Side-chain changes in a nanobody directed at a Pleurotus ostreatus hydrophobin

The starting design is a 118-residue nanobody (VHH) that sits against a largely nonpolar, partly helical surface of unclassified hydrophobin 8 from Pleurotus ostreatus. All structures and binding changes described here are computational predictions, not experimental observations.

Target sequence: TPLVARTEPTCSSTEIKCCENVGTAAVVSSVLTPILVSIPLVGPLLSLLGLNAVVALLFGTVDVVLGLTCSGIDVGGSCNAQTVCCENVQFNGLINVGCVAIDIL

Starting design: ELQLVESGGGLVQAGGSLTVSCAASGFTGEPLLMHWSRQAPGKERELVATITKDGSTHYADTVKGRFTISRDNAKNTLYLQMNSLKPEDTAMYYCARLERTGGFITYWGQGTQVTVSG

Structure prediction before any mutation:
């Protein structure tokens, strides 16, 4: 899924995030790996199967775009990182899933 | 066509037991890993139990000691035996299968509802 900067008129406030790390698991692996290690059941599987297999296990494919180290953005707020619209969130907000870059100008 | 079909869900009283099953069809090889996950209303989907190709099993802390994952390779069927059920176990239970074909891909069933009253 390409990351294309654009305005999304229907992206809900719960889907808009300011994320310091955005990309596939390979792109964000240095931030993603410690998060996965900390999750019960998932950490041991990471040792056994490797990152790509665990990502596919959790998110369906290795191609999913993730947002990590994210915070919400209220109307009128600013983001010094990357503004994204994400379809879902998992693991108590730690991993944002299905993210597309957006511009809030 | 590749399919995973869960069955065996239903209503059970707290403290009771239930087994859910997952029949796989159309897959040509042995999966790298199979698992059960669950999602309660308003909550995130969570991994419940895994079984690897070599038979090793792993469980979430919330179900350890109460749930048992197993498989029957001859019937191409995955099972989850659930004992000492609690209302907190109420969720849609999904079967999934991790494949190495063309890169790693997970296939999911449509789920079977388990409701624990009590």

Residues are numbered sequentially along each chain, not by an antibody scheme. In the binder's CDR1, Leu33 lies against target Leu45 and Leu57, and His35 meets Leu57. Thr50 and His58 of CDR2 rest on target Leu45. In CDR3, Leu98 covers target Ala53, Ala56 and Leu57, Phe104 contacts target Asn52, Ala53 and Val62, and Thr106 hydrogen bonds to the target backbone at Ala56 and Gly60. From the framework, Leu47 meets target Leu41, while Glu44 lies against target Gln90 and hydrogen bonds to the backbone of Phe91. Each variant is made from, and compared with, the best design so far, called the incumbent.

For H58M, L98I and I105K together, the model expects binding to fall sharply. The changes alter the side chain on target Leu45, reshape the one over Ala53, Ala56 and Leu57, and add a charge at the interface edge. No reliable pose emerges, so contacts cannot identify the cause.

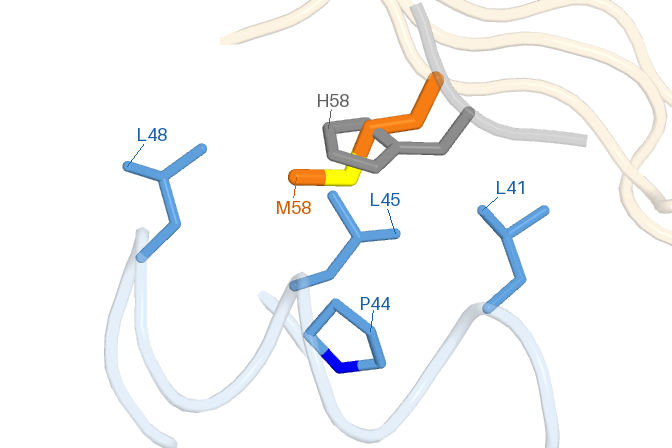
H58M is shown with the old side chain in gray, the new one in orange, and target Leu41, Pro44, Leu45 and Leu48 in blue. Throughout, dashed lines are the polar contacts of just the one model drawn; some don't hold up in repeat predictions, and the text doesn't count them.

With H35L, H58M and T106L applied, predicted binding is greatly reduced. Polar side chains facing target Leu57, Leu45 and Ala56 all become nonpolar, and the binder has no dependable placement. Adding hydrophobic groups is apparently not sufficient, even on this greasy surface.

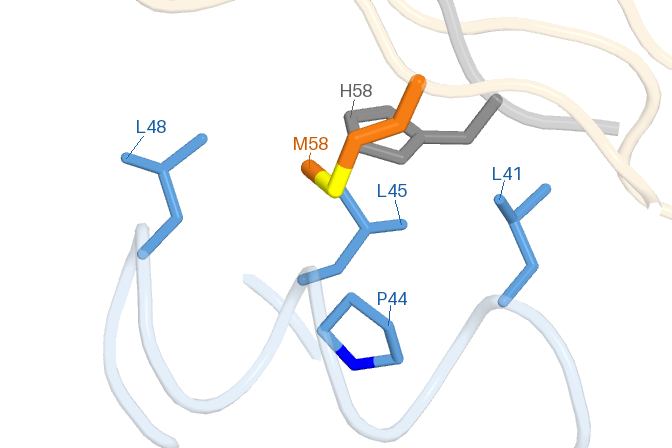
H58M is shown beside target Leu41, Pro44, Leu45 and Leu48.

Combining S56G, R100K and T106E yields a binder predicted to grip the target less firmly than the incumbent. Its pose is uncertain. Binder Ser56 and Arg100 have no consistent contact beforehand, so suspicion falls on the charge replacing Thr106 beside the target backbone, although that change is not isolated.

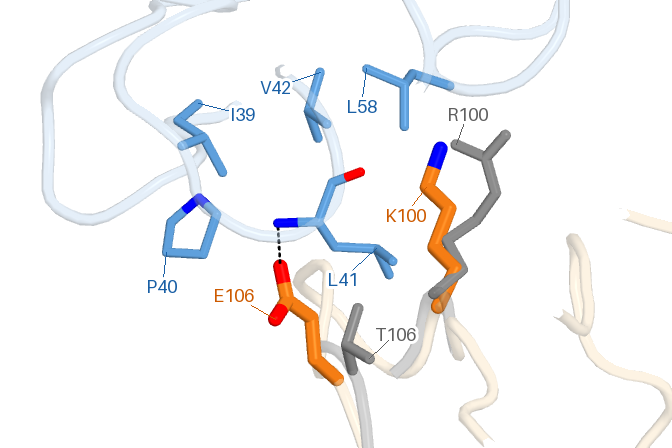
T106E and R100K appear with target Ile39, Pro40, Leu41, Val42 and Leu58, the old binder overlaid on the new pose.

The H58D, L98F and I105K variant's engagement with the target is predicted to intensify. Binder position 58 shifts from target Leu45 to Leu41, Phe98 keeps the leucine's partners, and Lys105 makes no lasting contact. Binder His35 and Leu47 lose their packing, and Thr106 loses its bond to target Ala56, so the contacts do not readily explain the gain. This variant becomes the incumbent.

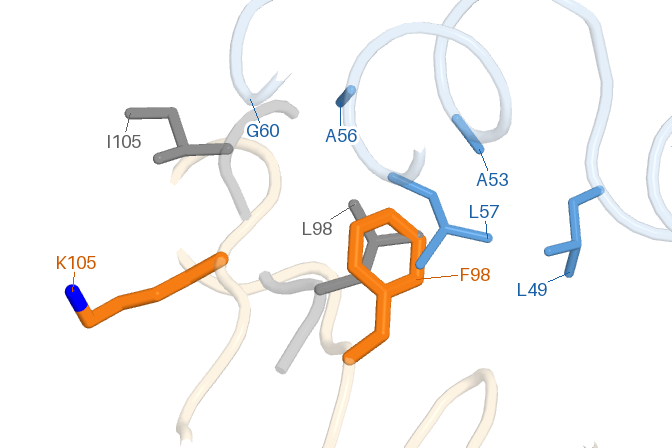
L98F and I105K are shown with target Leu49, Ala53, Ala56, Leu57 and Gly60.

The H35I, D58W and F98Q substitutions greatly reduce computed affinity. A bulky ring replaces the aspartate on target Leu41, a polar amide replaces the ring over Ala53, Ala56 and Leu57, and isoleucine replaces a histidine that only grazes Leu57. Burying the amide could be costly, but no trustworthy pose is available to support this.

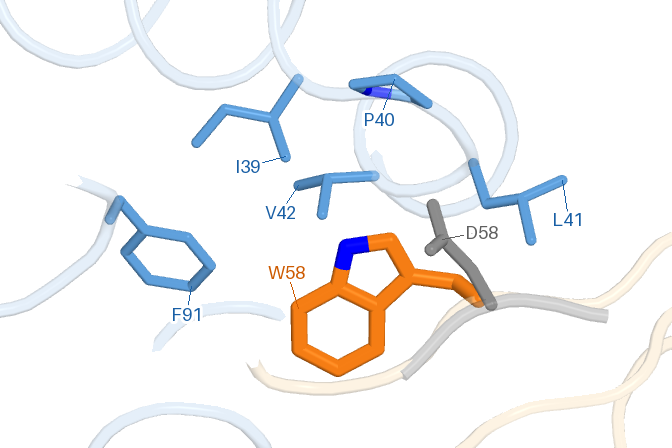
D58W appears with target Ile39, Pro40, Leu41, Val42 and Phe91, the old binder overlaid on the new pose.

For F98L alone, the model expects binding to rise. The restored leucine covers the same target residues, Ala53, Ala56 and Leu57. Binder His35 and Leu47 regain their packing and Glu44 adds a hydrogen bond to the backbone of target Asn92, although Leu33 leaves target Leu57. The smaller side chain may let the surrounding surfaces settle together. The new incumbent carries only H58D and I105K relative to the start.

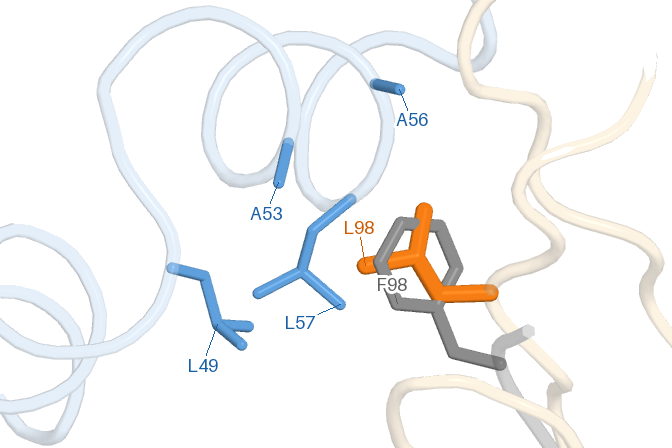
F98L is shown against target Leu49, Ala53, Ala56 and Leu57.

With Y59K, F104Y and T106V applied, binding is expected to weaken. Lys59, like the tyrosine, only brushes target Leu41, while Tyr104 adds contact with target Ala56. Val106 gives up the threonine's hydrogen bonds for glancing contact. Binder Glu44 also loses its backbone bonds and Leu47 leaves target Leu41, suggesting a looser fit along the framework.

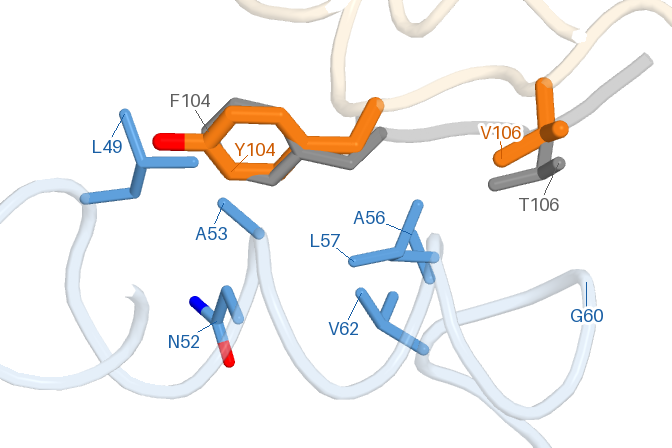
F104Y and T106V are shown with target Asn52, Ala53, Ala56, Leu57 and Gly60.

F104Y by itself yields a binder modelled to grip about as firmly as the incumbent. The ring stays on target Asn52 and Ala53 and also reaches Val62. The hydroxyl seems tolerated, which points to the other changes, or their combination, for the preceding loss. The incumbent is retained.

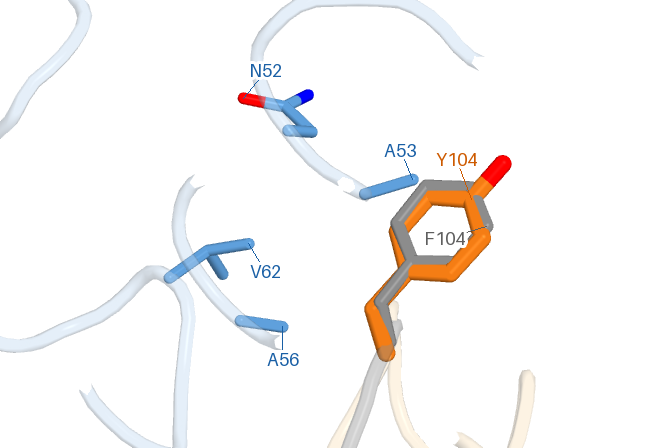
F104Y is shown beside target Asn52, Ala53, Ala56 and Val62.

The T50Y, L98I and F104Y variant's predicted engagement fades. Tyr50 lies against target Leu41 and Leu45, which the threonine only skims, but Ile98 and Tyr104 both lose target Ala53, and binder Glu44 loses its backbone bonds. Extra packing on the target's leucines may come at the expense of fit elsewhere.

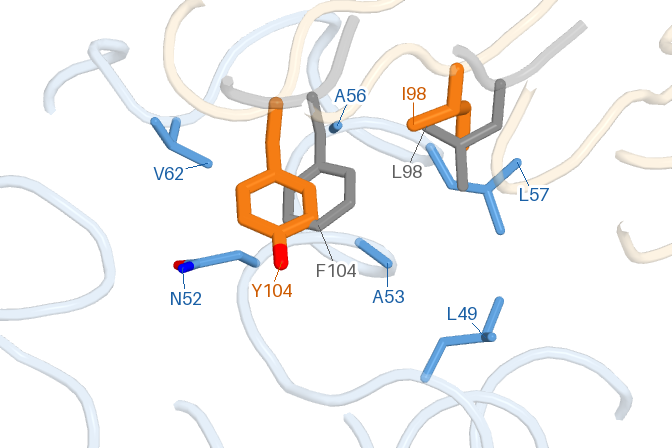
F104Y and L98I are shown with target Asn52, Ala53, Ala56 and Leu57.

The T52L, K105Y and T106I substitutions are roughly neutral for computed affinity. Leu52 touches target Leu48 more lightly than the threonine does, and Tyr105 finds no stable partner. Ile106 trades hydrogen bonds for packing against target Leu57 and Gly60, while binder Leu98 loses target Ala53 and Ala56. Gains and losses plausibly cancel, and none of the changes is kept.

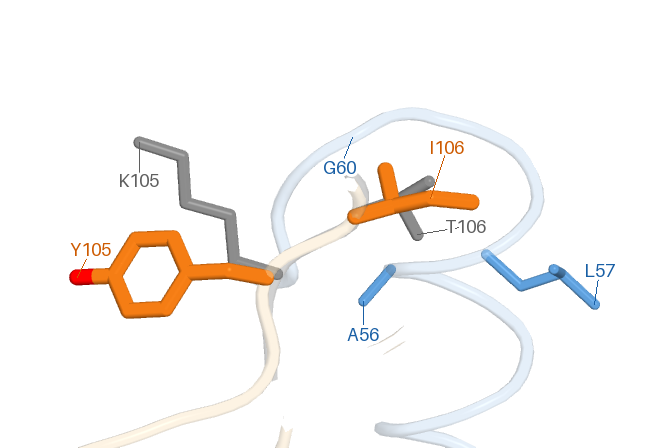
T106I and K105Y are shown near target Ala56, Leu57 and Gly60.

For L98F, G103L and T106E, the model expects binding to fall steeply. No clear pose results. Phenylalanine is already disfavored relative to leucine at binder position 98, and glutamate again replaces the hydrogen-bonding Thr106. Binder Gly103 has no regular target contact, but replacing it could restrict the loop.

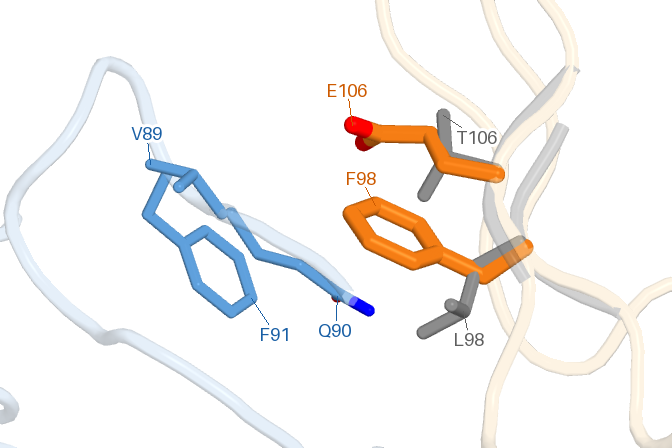
L98F and T106E appear with target Val89, Gln90 and Phe91, the old binder overlaid on the new pose.

With T52Y, D58M and L98M applied, predicted binding is reduced. The binder sits differently. Tyr52 leaves target Leu48 to contact Pro44 and hydrogen bond to the Leu41 backbone, and Met58 meets target Pro40 and Leu41. Met98 moves to target Val37, Leu46 and Ser47. These contacts apparently do not repay leaving the patch around target Leu57.

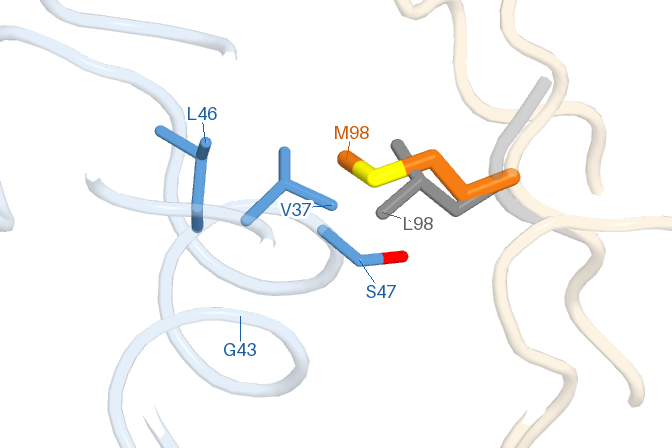
L98M appears with target Val37, Gly43, Leu46 and Ser47, the old binder overlaid on the new pose.

T106D yields a binder predicted to grip far less firmly than the incumbent. The threonine bonds to the target backbone at Ala56 and Gly60, whereas the aspartate variant cannot be placed reliably. A carboxylate is probably costly to desolvate among backbone carbonyls and nonpolar side chains, which also fits the variants containing T106E.

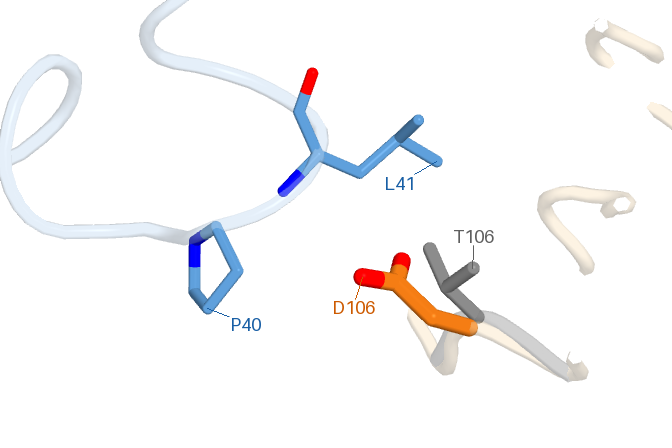
T106D appears with target Pro40 and Leu41, the old binder overlaid on the new pose.

The L33Y variant's engagement is expected to fade markedly. In the incumbent, binder Leu33 nestles against target Leu45 and Leu49; with tyrosine, no convincing pose remains. The longer, rigid ring and its hydroxyl may not fit against these leucines.

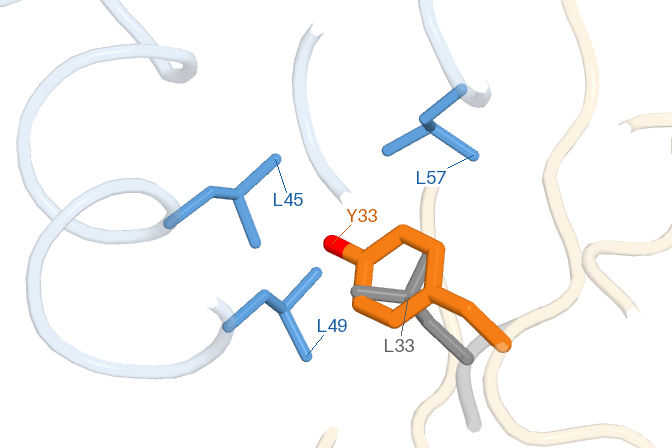
L33Y is shown with target Leu45, Leu49 and Leu57.

The M34E, R100P and T106E substitutions severely reduce predicted affinity. The pose is again unresolved with an acid at binder position 106. Binder Met34 and Arg100 lack persistent target contacts, but a charge at a normally inward-facing position and a proline in CDR3 could disturb the nanobody itself.

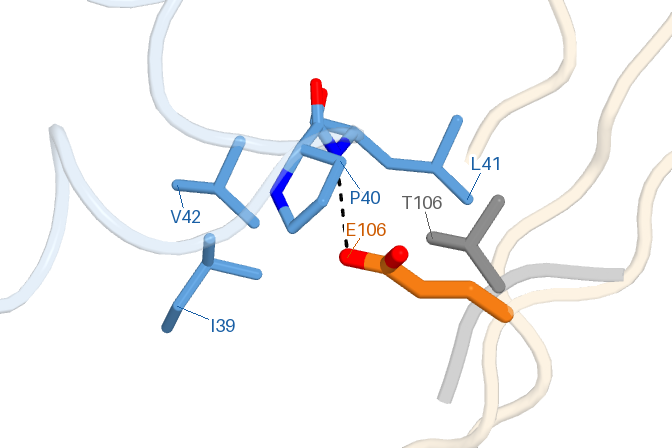
T106E appears with target Ile39, Pro40, Leu41 and Val42, the old binder overlaid on the new pose.

For T52K, L98Y and K105H, the model expects a large fall in binding. Lysine brings charge to the position on target Leu48, tyrosine adds bulk where leucine covers target Ala53, Ala56 and Leu57, and histidine replaces a peripheral lysine. Either of the first two could clash, but the pose is too uncertain to tell.

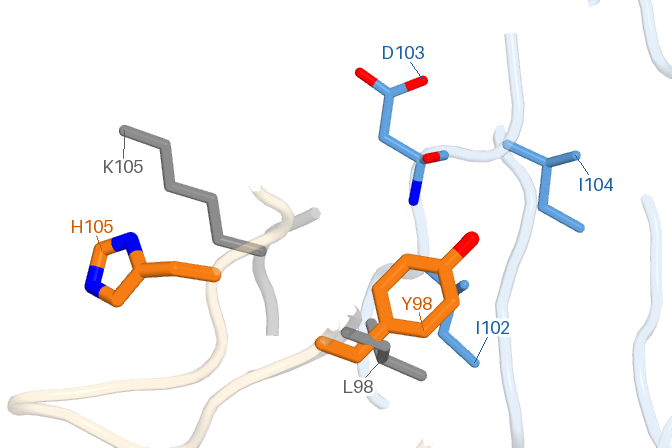
L98Y and K105H appear with target Ile102, Asp103 and Ile104, the old binder overlaid on the new pose.

With L98V applied, predicted binding is about maintained. The shorter valine keeps target Leu57 but loses Ala53 and Ala56. Binder Leu33 and Leu47 close onto target Leu57, and Thr50 onto target Leu45, which may compensate. The incumbent keeps its leucine.

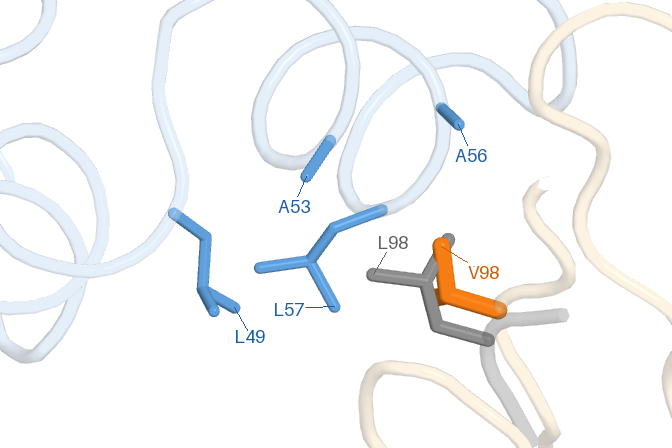
L98V is shown against target Leu49, Ala53, Ala56 and Leu57.

Combining H35V, F104Y and T106V yields a binder predicted to grip more firmly than the incumbent. Val35 keeps the contact with target Leu57, and Tyr104 stays on target Asn52 and Ala53. Val106 exchanges hydrogen bonds for packing against target Ala56, Leu57 and Gly60. Binder Thr50 gains target Leu45, while Leu98 loses target Ala56. Since F104Y and T106V fare worse alongside Y59K, the smaller Val35 may allow closer seating, or retaining binder Tyr59 may matter. All three changes are carried forward.

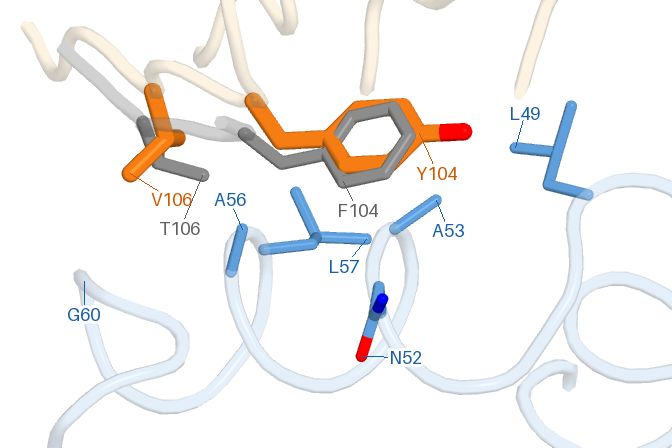
F104Y and T106V are shown with target Leu49, Asn52, Ala53, Ala56, Leu57 and Gly60.

This last variant is the best design overall, carrying H35V, H58D, F104Y, I105K and T106V. It is predicted to bind far better than the start, with moderate confidence in the modelled interface.

Final design: ELQLVESGGGLVQAGGSLTVSCAASGFTGEPLLMVWSRQAPGKERELVATITKDGSTDYADTVKGRFTISRDNAKNTLYLQMNSLKPEDTAMYYCARLERTGGYKVYWGQGTQVTVSG

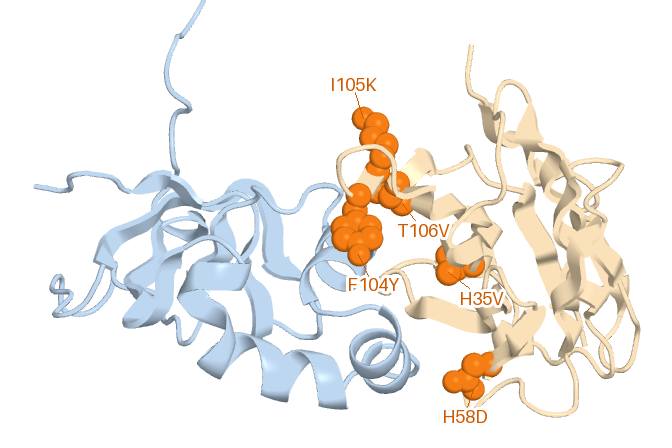
The final complex is shown with the target in pale blue, the binder in pale orange, and side chains that differ from the start as orange spheres.

The predictions favor a binder that meets this target's helical leucines and alanines with compact, mostly aliphatic side chains. Binder Leu33 and Thr50 cover target Leu45, Val35 and Val106 meet target Leu57, and phenylalanine or tyrosine at position 104 covers target Asn52 and Ala53. Position 98, though not a main contact in the final model, does best with leucine or valine. Binder Leu47 and Asp58 contact target Leu41, and Glu44 supplies a polar anchor to the backbone of target Phe91 and Asn92. Each retained change arrives in a group, so none earns individual credit.

The predictions most clearly disfavor an acid at binder position 106, tyrosine at 33 and, less severely, phenylalanine at 98. Larger nonpolar residues at 58, and leucine or isoleucine at 35, appear only in combinations that fare worse and warrant caution. Close fit appears to matter more on this surface than added hydrophobic bulk.